User: What chemical problem does this site pose for a binder? The target is a STAS/SEC14 domain-containing protein from Pontibacter, possibly just one domain of it, and the binder is a nanobody.

Target: MILHKDGLFILDYDVASDILVVKWFASDTATSPELSYTMQILVEKVRSYDIKRLLIDAREDVVAVSDEEYVELNVSFAKNLVSTRLERVARLGTTNINRENFVKELVADLQTLPETHIVYKEFNDQATAKEWLQDSNRRDS

Starting nanobody: DVQLVESGGGLVQPGGSLRLSCAASESILNFLYMAWYRQGPGEQRELVAVITKKSTTFYADSVKGRFTISRDNAKNMVYLLMSNLRPEDTAVYYCNRGRNGPWGQGTQVTVSS

Predicted structure:
Amino acid sequence: MILHKDGLFILDYDVASDILVVKWFASDTATSPELSYTMQILVEKVRSYDIKRLLIDAREDVVAVSDEEYVELNVSFAKNLVSTRLERVARLGTTNINRENFVKELVADLQTLPETHIVYKEFNDQATAKEWLQDSNRRDS
Amino acid sequence: DVQLVESGGGLVQPGGSLRLSCAASESILNFLYMAWYRQGPGEQRELVAVITKKSTTFYADSVKGRFTISRDNAKNMVYLLMSNLRPEDTAVYYCNRGRNGPWGQGTQVTVSS
């Protein structure tokens, strides 16, 4: 079920599994305000559909904004996600991404907030990520 | 090889205020963000506040409205102004440029009724 699609990104929601998949099409040319707008729409859909599980498909993403803008985007995104009922976030990315190291640090920090229930994990395989997203407390994260 | 030195902790009564300082051995403009963390007795270290290079801030809900993080780029200092302190704020406070760097000794804050 497509919740949103435009030239920047797609939100594809599987109601049966309660998994929202996000994928950006133009991350290499999108401006910081455009990316911020896509993240605001994503958060709005998570709230309005009471979504618990998010899969970020970043396997083909190249984000061209400055390092400073990228940190700003991710800090703002994290602030907005903490106020949702989201429980798990899986990300499909590559481990060969020096630019993403500081984003990974920030995400790890956010998991130390005592008031958040969001568990975050990175994967290199979509089937494994979806299996983990659906594993409601049967295993350690 | 960045060294970060925390100071300004102490014993304070509930409702009191403290200002913590974090002195960096190099320009804090070299870091994309700075943060304060705390660790209470028998607890894991938790994030308290974040400040980005552009001075965008983020706070744990437990301290929002009571704590203020700030930075002084000219002095290579990061501050945490804590007001309306509560016994549950008792912890060792640390600053860092992210979770994966080496940790300093921290500064003890004790709020006793």

Advisor: The site is mostly helical and mixes acidic side chains, such as Glu68, Glu72, Glu105 and Asp109, with hydrophobic ones, such as Val71, Val75, Phe102 and Leu110. A binder has to cover the greasy patches without stranding the neighbouring carboxylates, which need water or hydrogen-bond donors. All structures and outcomes here come from computational prediction, judged at the interface, and none is measured. Numbering runs sequentially along each chain, with no antibody scheme.

User: The starting nanobody is the reference, meaning the best design so far. What does the mutation L32W in CDR1 do?

Advisor: It comes out far behind in the prediction. The binder's Leu32 lies against the target's Asp67, Glu68, Val71 and Phe102. With the larger tryptophan, the nanobody cannot be placed reliably, so there are no new contacts to explain the loss.

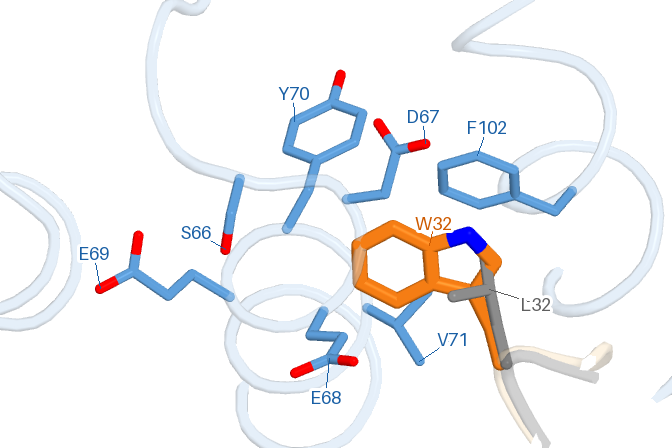
L32W overlaid on the reference pose near target Asp67, Glu68, Val71 and Phe102, with the old side chain gray, the new one orange and target residues blue. Here and below, any dashes link polar atoms that lie close in one sampled model; the text follows the consensus of the predictions, so the two can differ.

User: What about N100D in CDR3?

Advisor: It is expected to reduce affinity. Asn100 hydrogen-bonds to the target's Glu105, whereas the variant has no dependable pose. Aspartate keeps the shape but replaces a donor with a negative charge, which probably repels the glutamate.

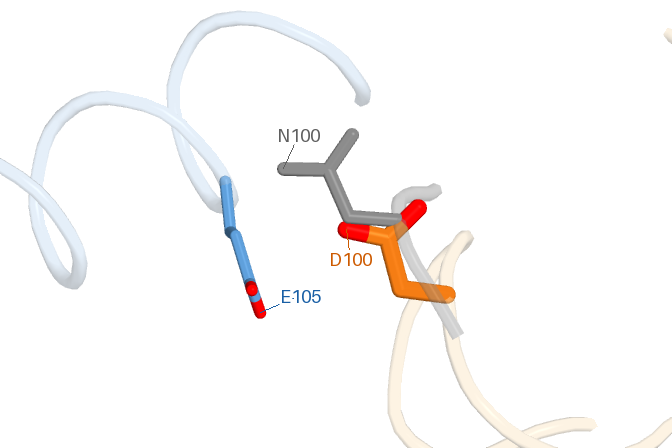
N100D beside target Glu105.

User: How does T56Y in CDR2 fare?

Advisor: It is inferior by the score. Thr56 hydrogen-bonds to the target's Glu72, and the variant's placement is uncertain. Tyrosine also has a hydroxyl, but holds it much farther from the backbone, perhaps too far to make the same bond.

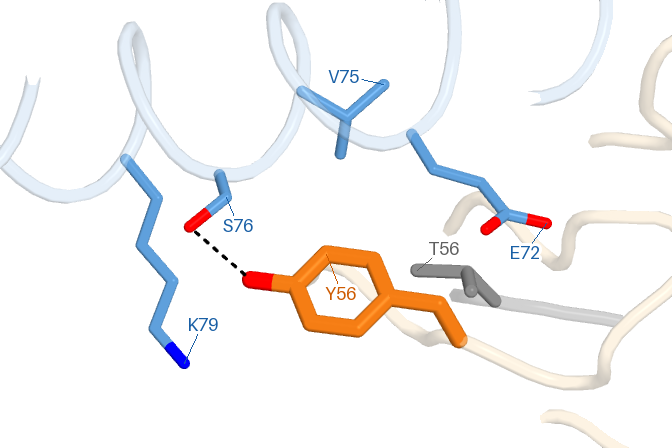
T56Y with target Glu72, Val75, Ser76 and Lys79.

User: And K53Y, in the same loop?

Advisor: The prediction puts it behind the reference. Lys53 rests on the target's Glu68 and forms a salt bridge with it. No trustworthy complex emerges with tyrosine, plausibly because a positive charge suits this acidic spot better than a neutral ring.

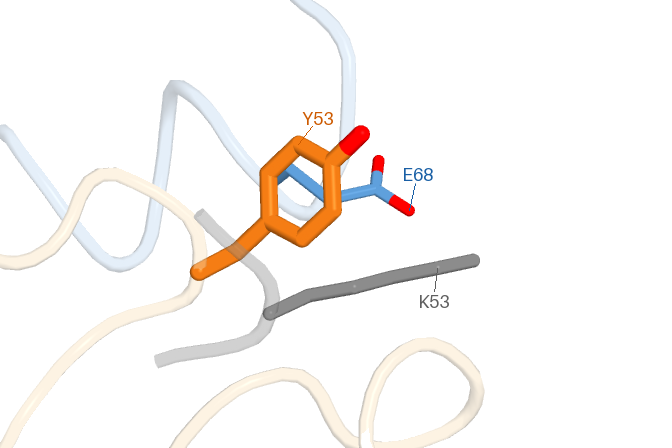
K53Y next to target Glu68.

User: What happens with Y33N in CDR1?

Advisor: A large reduction in affinity is expected. Tyr33 touches the target's Leu106 and hydrogen-bonds to Asp109, serving both kinds of surface. The variant lacks a clear binding mode. Asparagine can donate hydrogen bonds, but probably lacks the necessary reach and hydrophobic area.

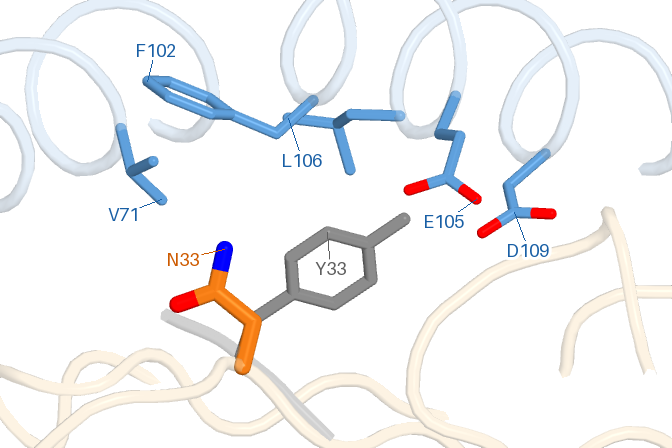
Y33N overlaid on the reference pose, with target Phe102, Glu105, Leu106 and Asp109.

User: Suppose L32W is paired with T56M?

Advisor: The pair is far inferior by the score. Leu32's contacts around the target's Val71 and Thr56's bond to Glu72 give way to an unresolved pose. Methionine has no hydroxyl for that bond, but L32W alone already falls far behind, so methionine's share is unknown.

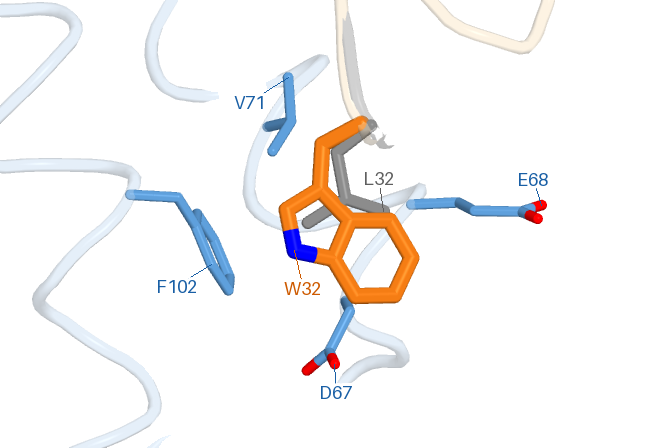
L32W from the double mutant, overlaid on the reference pose near target Asp67, Glu68, Val71 and Phe102.

User: What does T57S in CDR2 change?

Advisor: It comes out about level, so the reference stays. Thr57 only grazes the target's Lys79, while Ser57 hydrogen-bonds to it through the backbone. The binder's Phe58 gains contact with target Ala78 and Val82, and packing against Glu72 shifts from Thr52 to Thr56. These rearrangements bring no clear net gain.

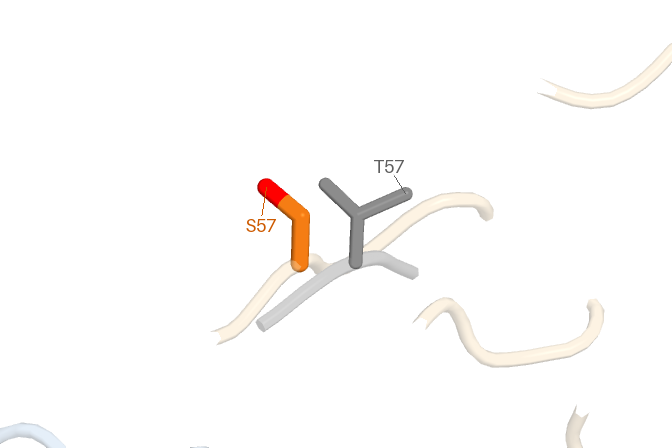
T57S, with no target residue close enough to be drawn.

User: Back in CDR1, how about Y33V?

Advisor: That trial lands far behind in the prediction, with no reliable pose. Valine is hydrophobic, but cannot reproduce tyrosine's bond to the target's Asp109 and offers less surface to Leu106. Taken with Y33N, this suggests the position needs ring and hydroxyl together.

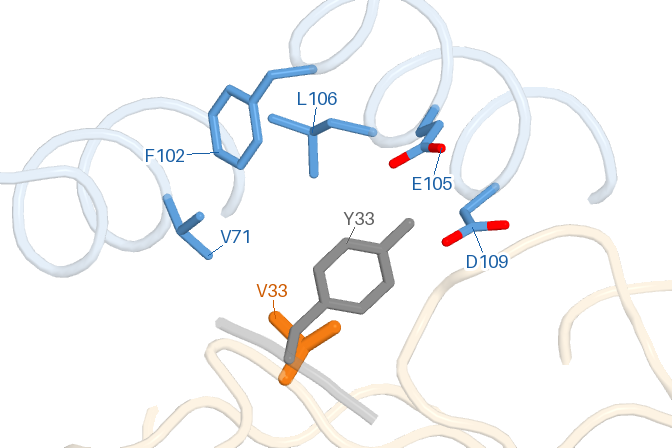
Y33V with target Val71, Phe102, Leu106 and Asp109.

User: What is the outcome of T52E in CDR2?

Advisor: It is expected to reduce affinity sharply. Thr52 nestles against the target's Val71, Glu72 and Val75 and hydrogen-bonds to Glu72. The variant cannot be positioned with confidence. Glutamate is longer, and would probably put like charges side by side.

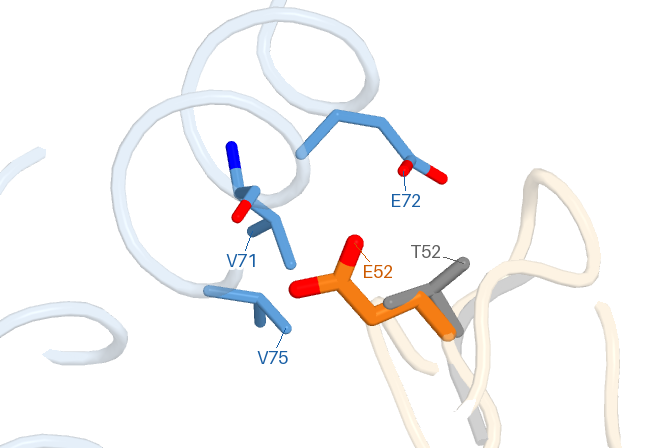
T52E overlaid on the reference pose, with target Val71, Glu72 and Val75.

User: What about F58D in CDR2 together with G98K in CDR3?

Advisor: By the score, the combination is greatly inferior. Phe58 covers the target's Lys79, Leu110 and Leu113, while Gly98 just brushes Asp109. The variant's pose is undetermined. A charge against the leucines could be costly, as could a long side chain replacing glycine, and this trial cannot separate them.

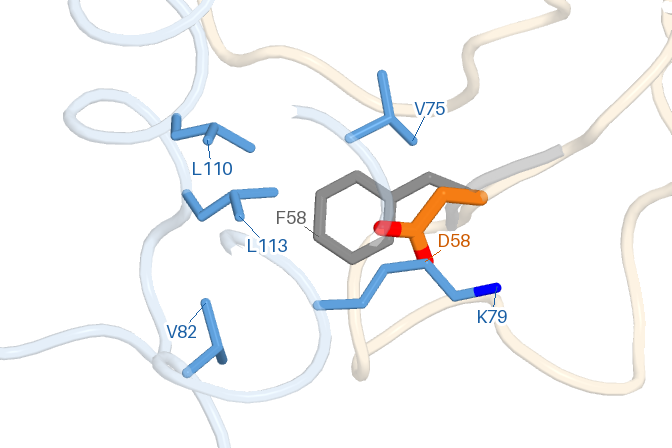
F58D overlaid on the reference pose, with target Lys79, Leu110 and Leu113.

User: And the neutral, polar mutation T52N?

Advisor: It finishes far behind in the prediction, without a credible pose. Asparagine could in principle donate to the target's Glu72, but its amide may fit poorly where threonine meets Val71 and Val75. Charge alone therefore seems not to explain this position's sensitivity.

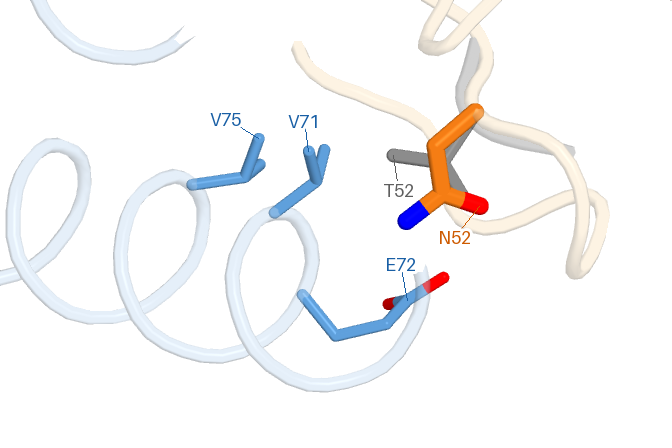
T52N overlaid on the reference pose, with target Val71, Glu72 and Val75.

User: How does T52I compare with the reference?

Advisor: Affinity is expected to fall steeply, and the placement is again unreliable. Isoleucine keeps threonine's branching and could suit the target's valines, but cannot hydrogen-bond to Glu72. All three replacements are larger and lack the hydroxyl, so size, hydrogen bonding or both may matter.

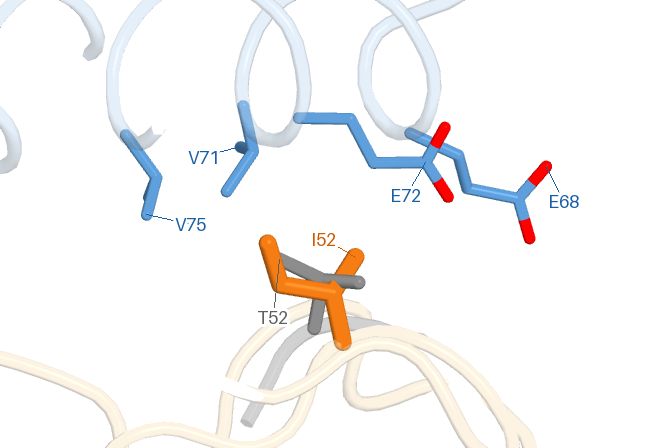
T52I with target Glu68, Val71, Glu72 and Val75.

User: What does R97K in CDR3 do?

Advisor: It is superior by the score and becomes the reference. Arg97 has no consistent contact with the target, and Lys97 only skims Glu105. Elsewhere, the binder's Lys54 gains a backbone hydrogen bond to target Glu72. The charge is unchanged, and the contacts at position 97 do not explain the gain, which may be indirect.

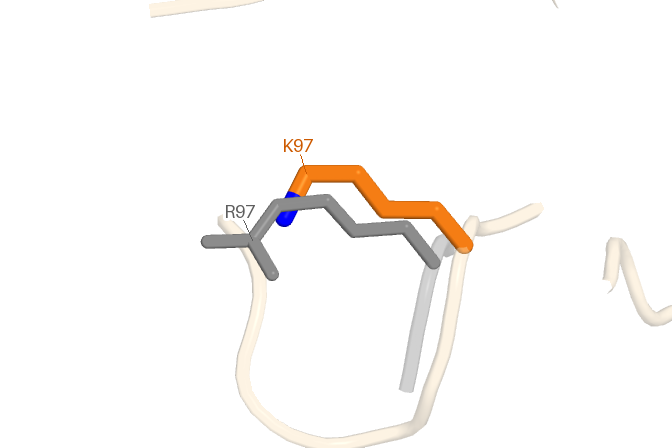
R97K, with no target residue near enough to be shown.

User: With R97K in place, what about L32W plus F58L?

Advisor: The pair comes out far ahead in the prediction, and both mutations join the reference. Leu32 by now touches only the target's Val71, whereas Trp32 reaches Asp67, Val71 and Phe102. Leu58 keeps phenylalanine's contacts with Lys79 and Leu110 but lets go of Leu113. The binder's Thr56 gains contact with target Val75, and its Arg99 loses a salt bridge to Asp109.

The broad indole plausibly covers the hydrophobic patch better, but neither mutation can take the credit alone. Since L32W falls far behind in the starting design, its effect seems to depend on F58L, R97K or both.

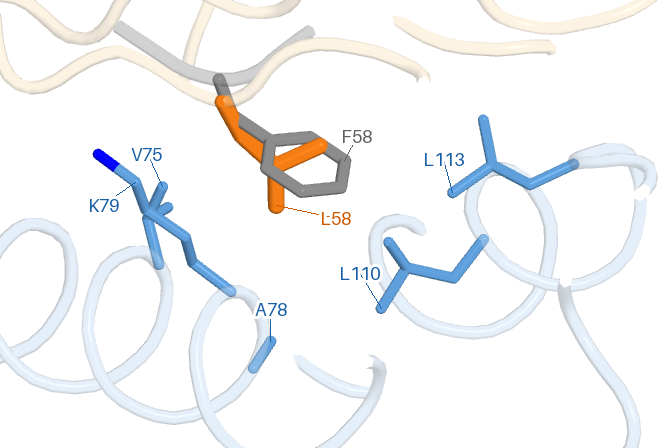
F58L with target Val75, Ala78, Lys79, Leu110 and Leu113.

User: What follows from R99H in CDR3?

Advisor: It is expected to enhance affinity, and is carried forward. Arg99 leans on the target's Ala108, Asp109 and Thr112, while His99 instead makes a backbone hydrogen bond to Asp109. With the salt bridge already gone, arginine's charge may be dispensable, and the shorter histidine may let the loop settle better.

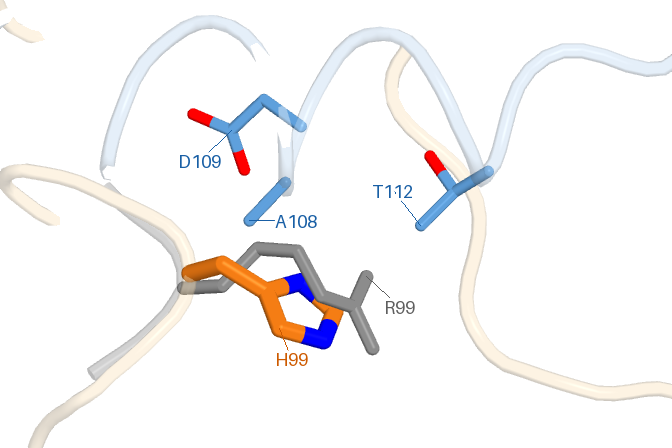
R99H with target Ala108, Asp109 and Thr112.

User: Which design is best overall?

Advisor: The one carrying L32W, F58L, R97K and R99H. It is far superior to the start by the score, and its interface is predicted with confidence, though real binding remains unknown.

Final nanobody: DVQLVESGGGLVQPGGSLRLSCAASESILNFWYMAWYRQGPGEQRELVAVITKKSTTLYADSVKGRFTISRDNAKNMVYLLMSNLRPEDTAVYYCNKGHNGPWGQGTQVTVSS

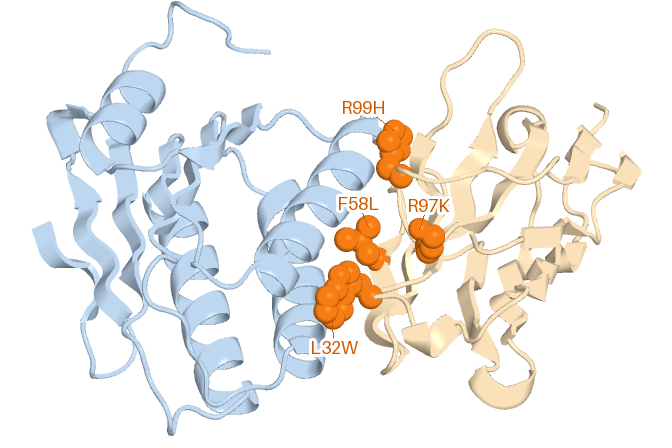
The final complex, with the target pale blue, the binder pale orange and the side chains that differ from the start as orange spheres.

User: So what does this target want from a binder?

Advisor: The predictions favor hydrogen-bond donors at its carboxylates, with hydrophobic cover close by. Target Asp109 is met by the binder's Tyr33, framework Tyr37 and the His99 backbone. Target Glu72 is met by Thr52, Thr56 and the Lys54 backbone. Tyrosine at 33 and threonine at 52 look especially hard to replace, probably because each combines a hydroxyl with packing. Lysine is favored over tyrosine at 53, beside target Glu68, although the final model shows no salt bridge there.

For hydrophobic cover, the predictions favor Trp32 against target Val71 and Phe102 together with Leu58 against Lys79 and Leu110, in a design carrying Lys97. Framework Leu47 covers target Leu113.

They disfavor acidic side chains facing the target's glutamates, small residues at 33, larger ones at 52 and tyrosine at 56. They also argue against adding Trp32 in isolation, since its predicted value depends on the rest of the binder.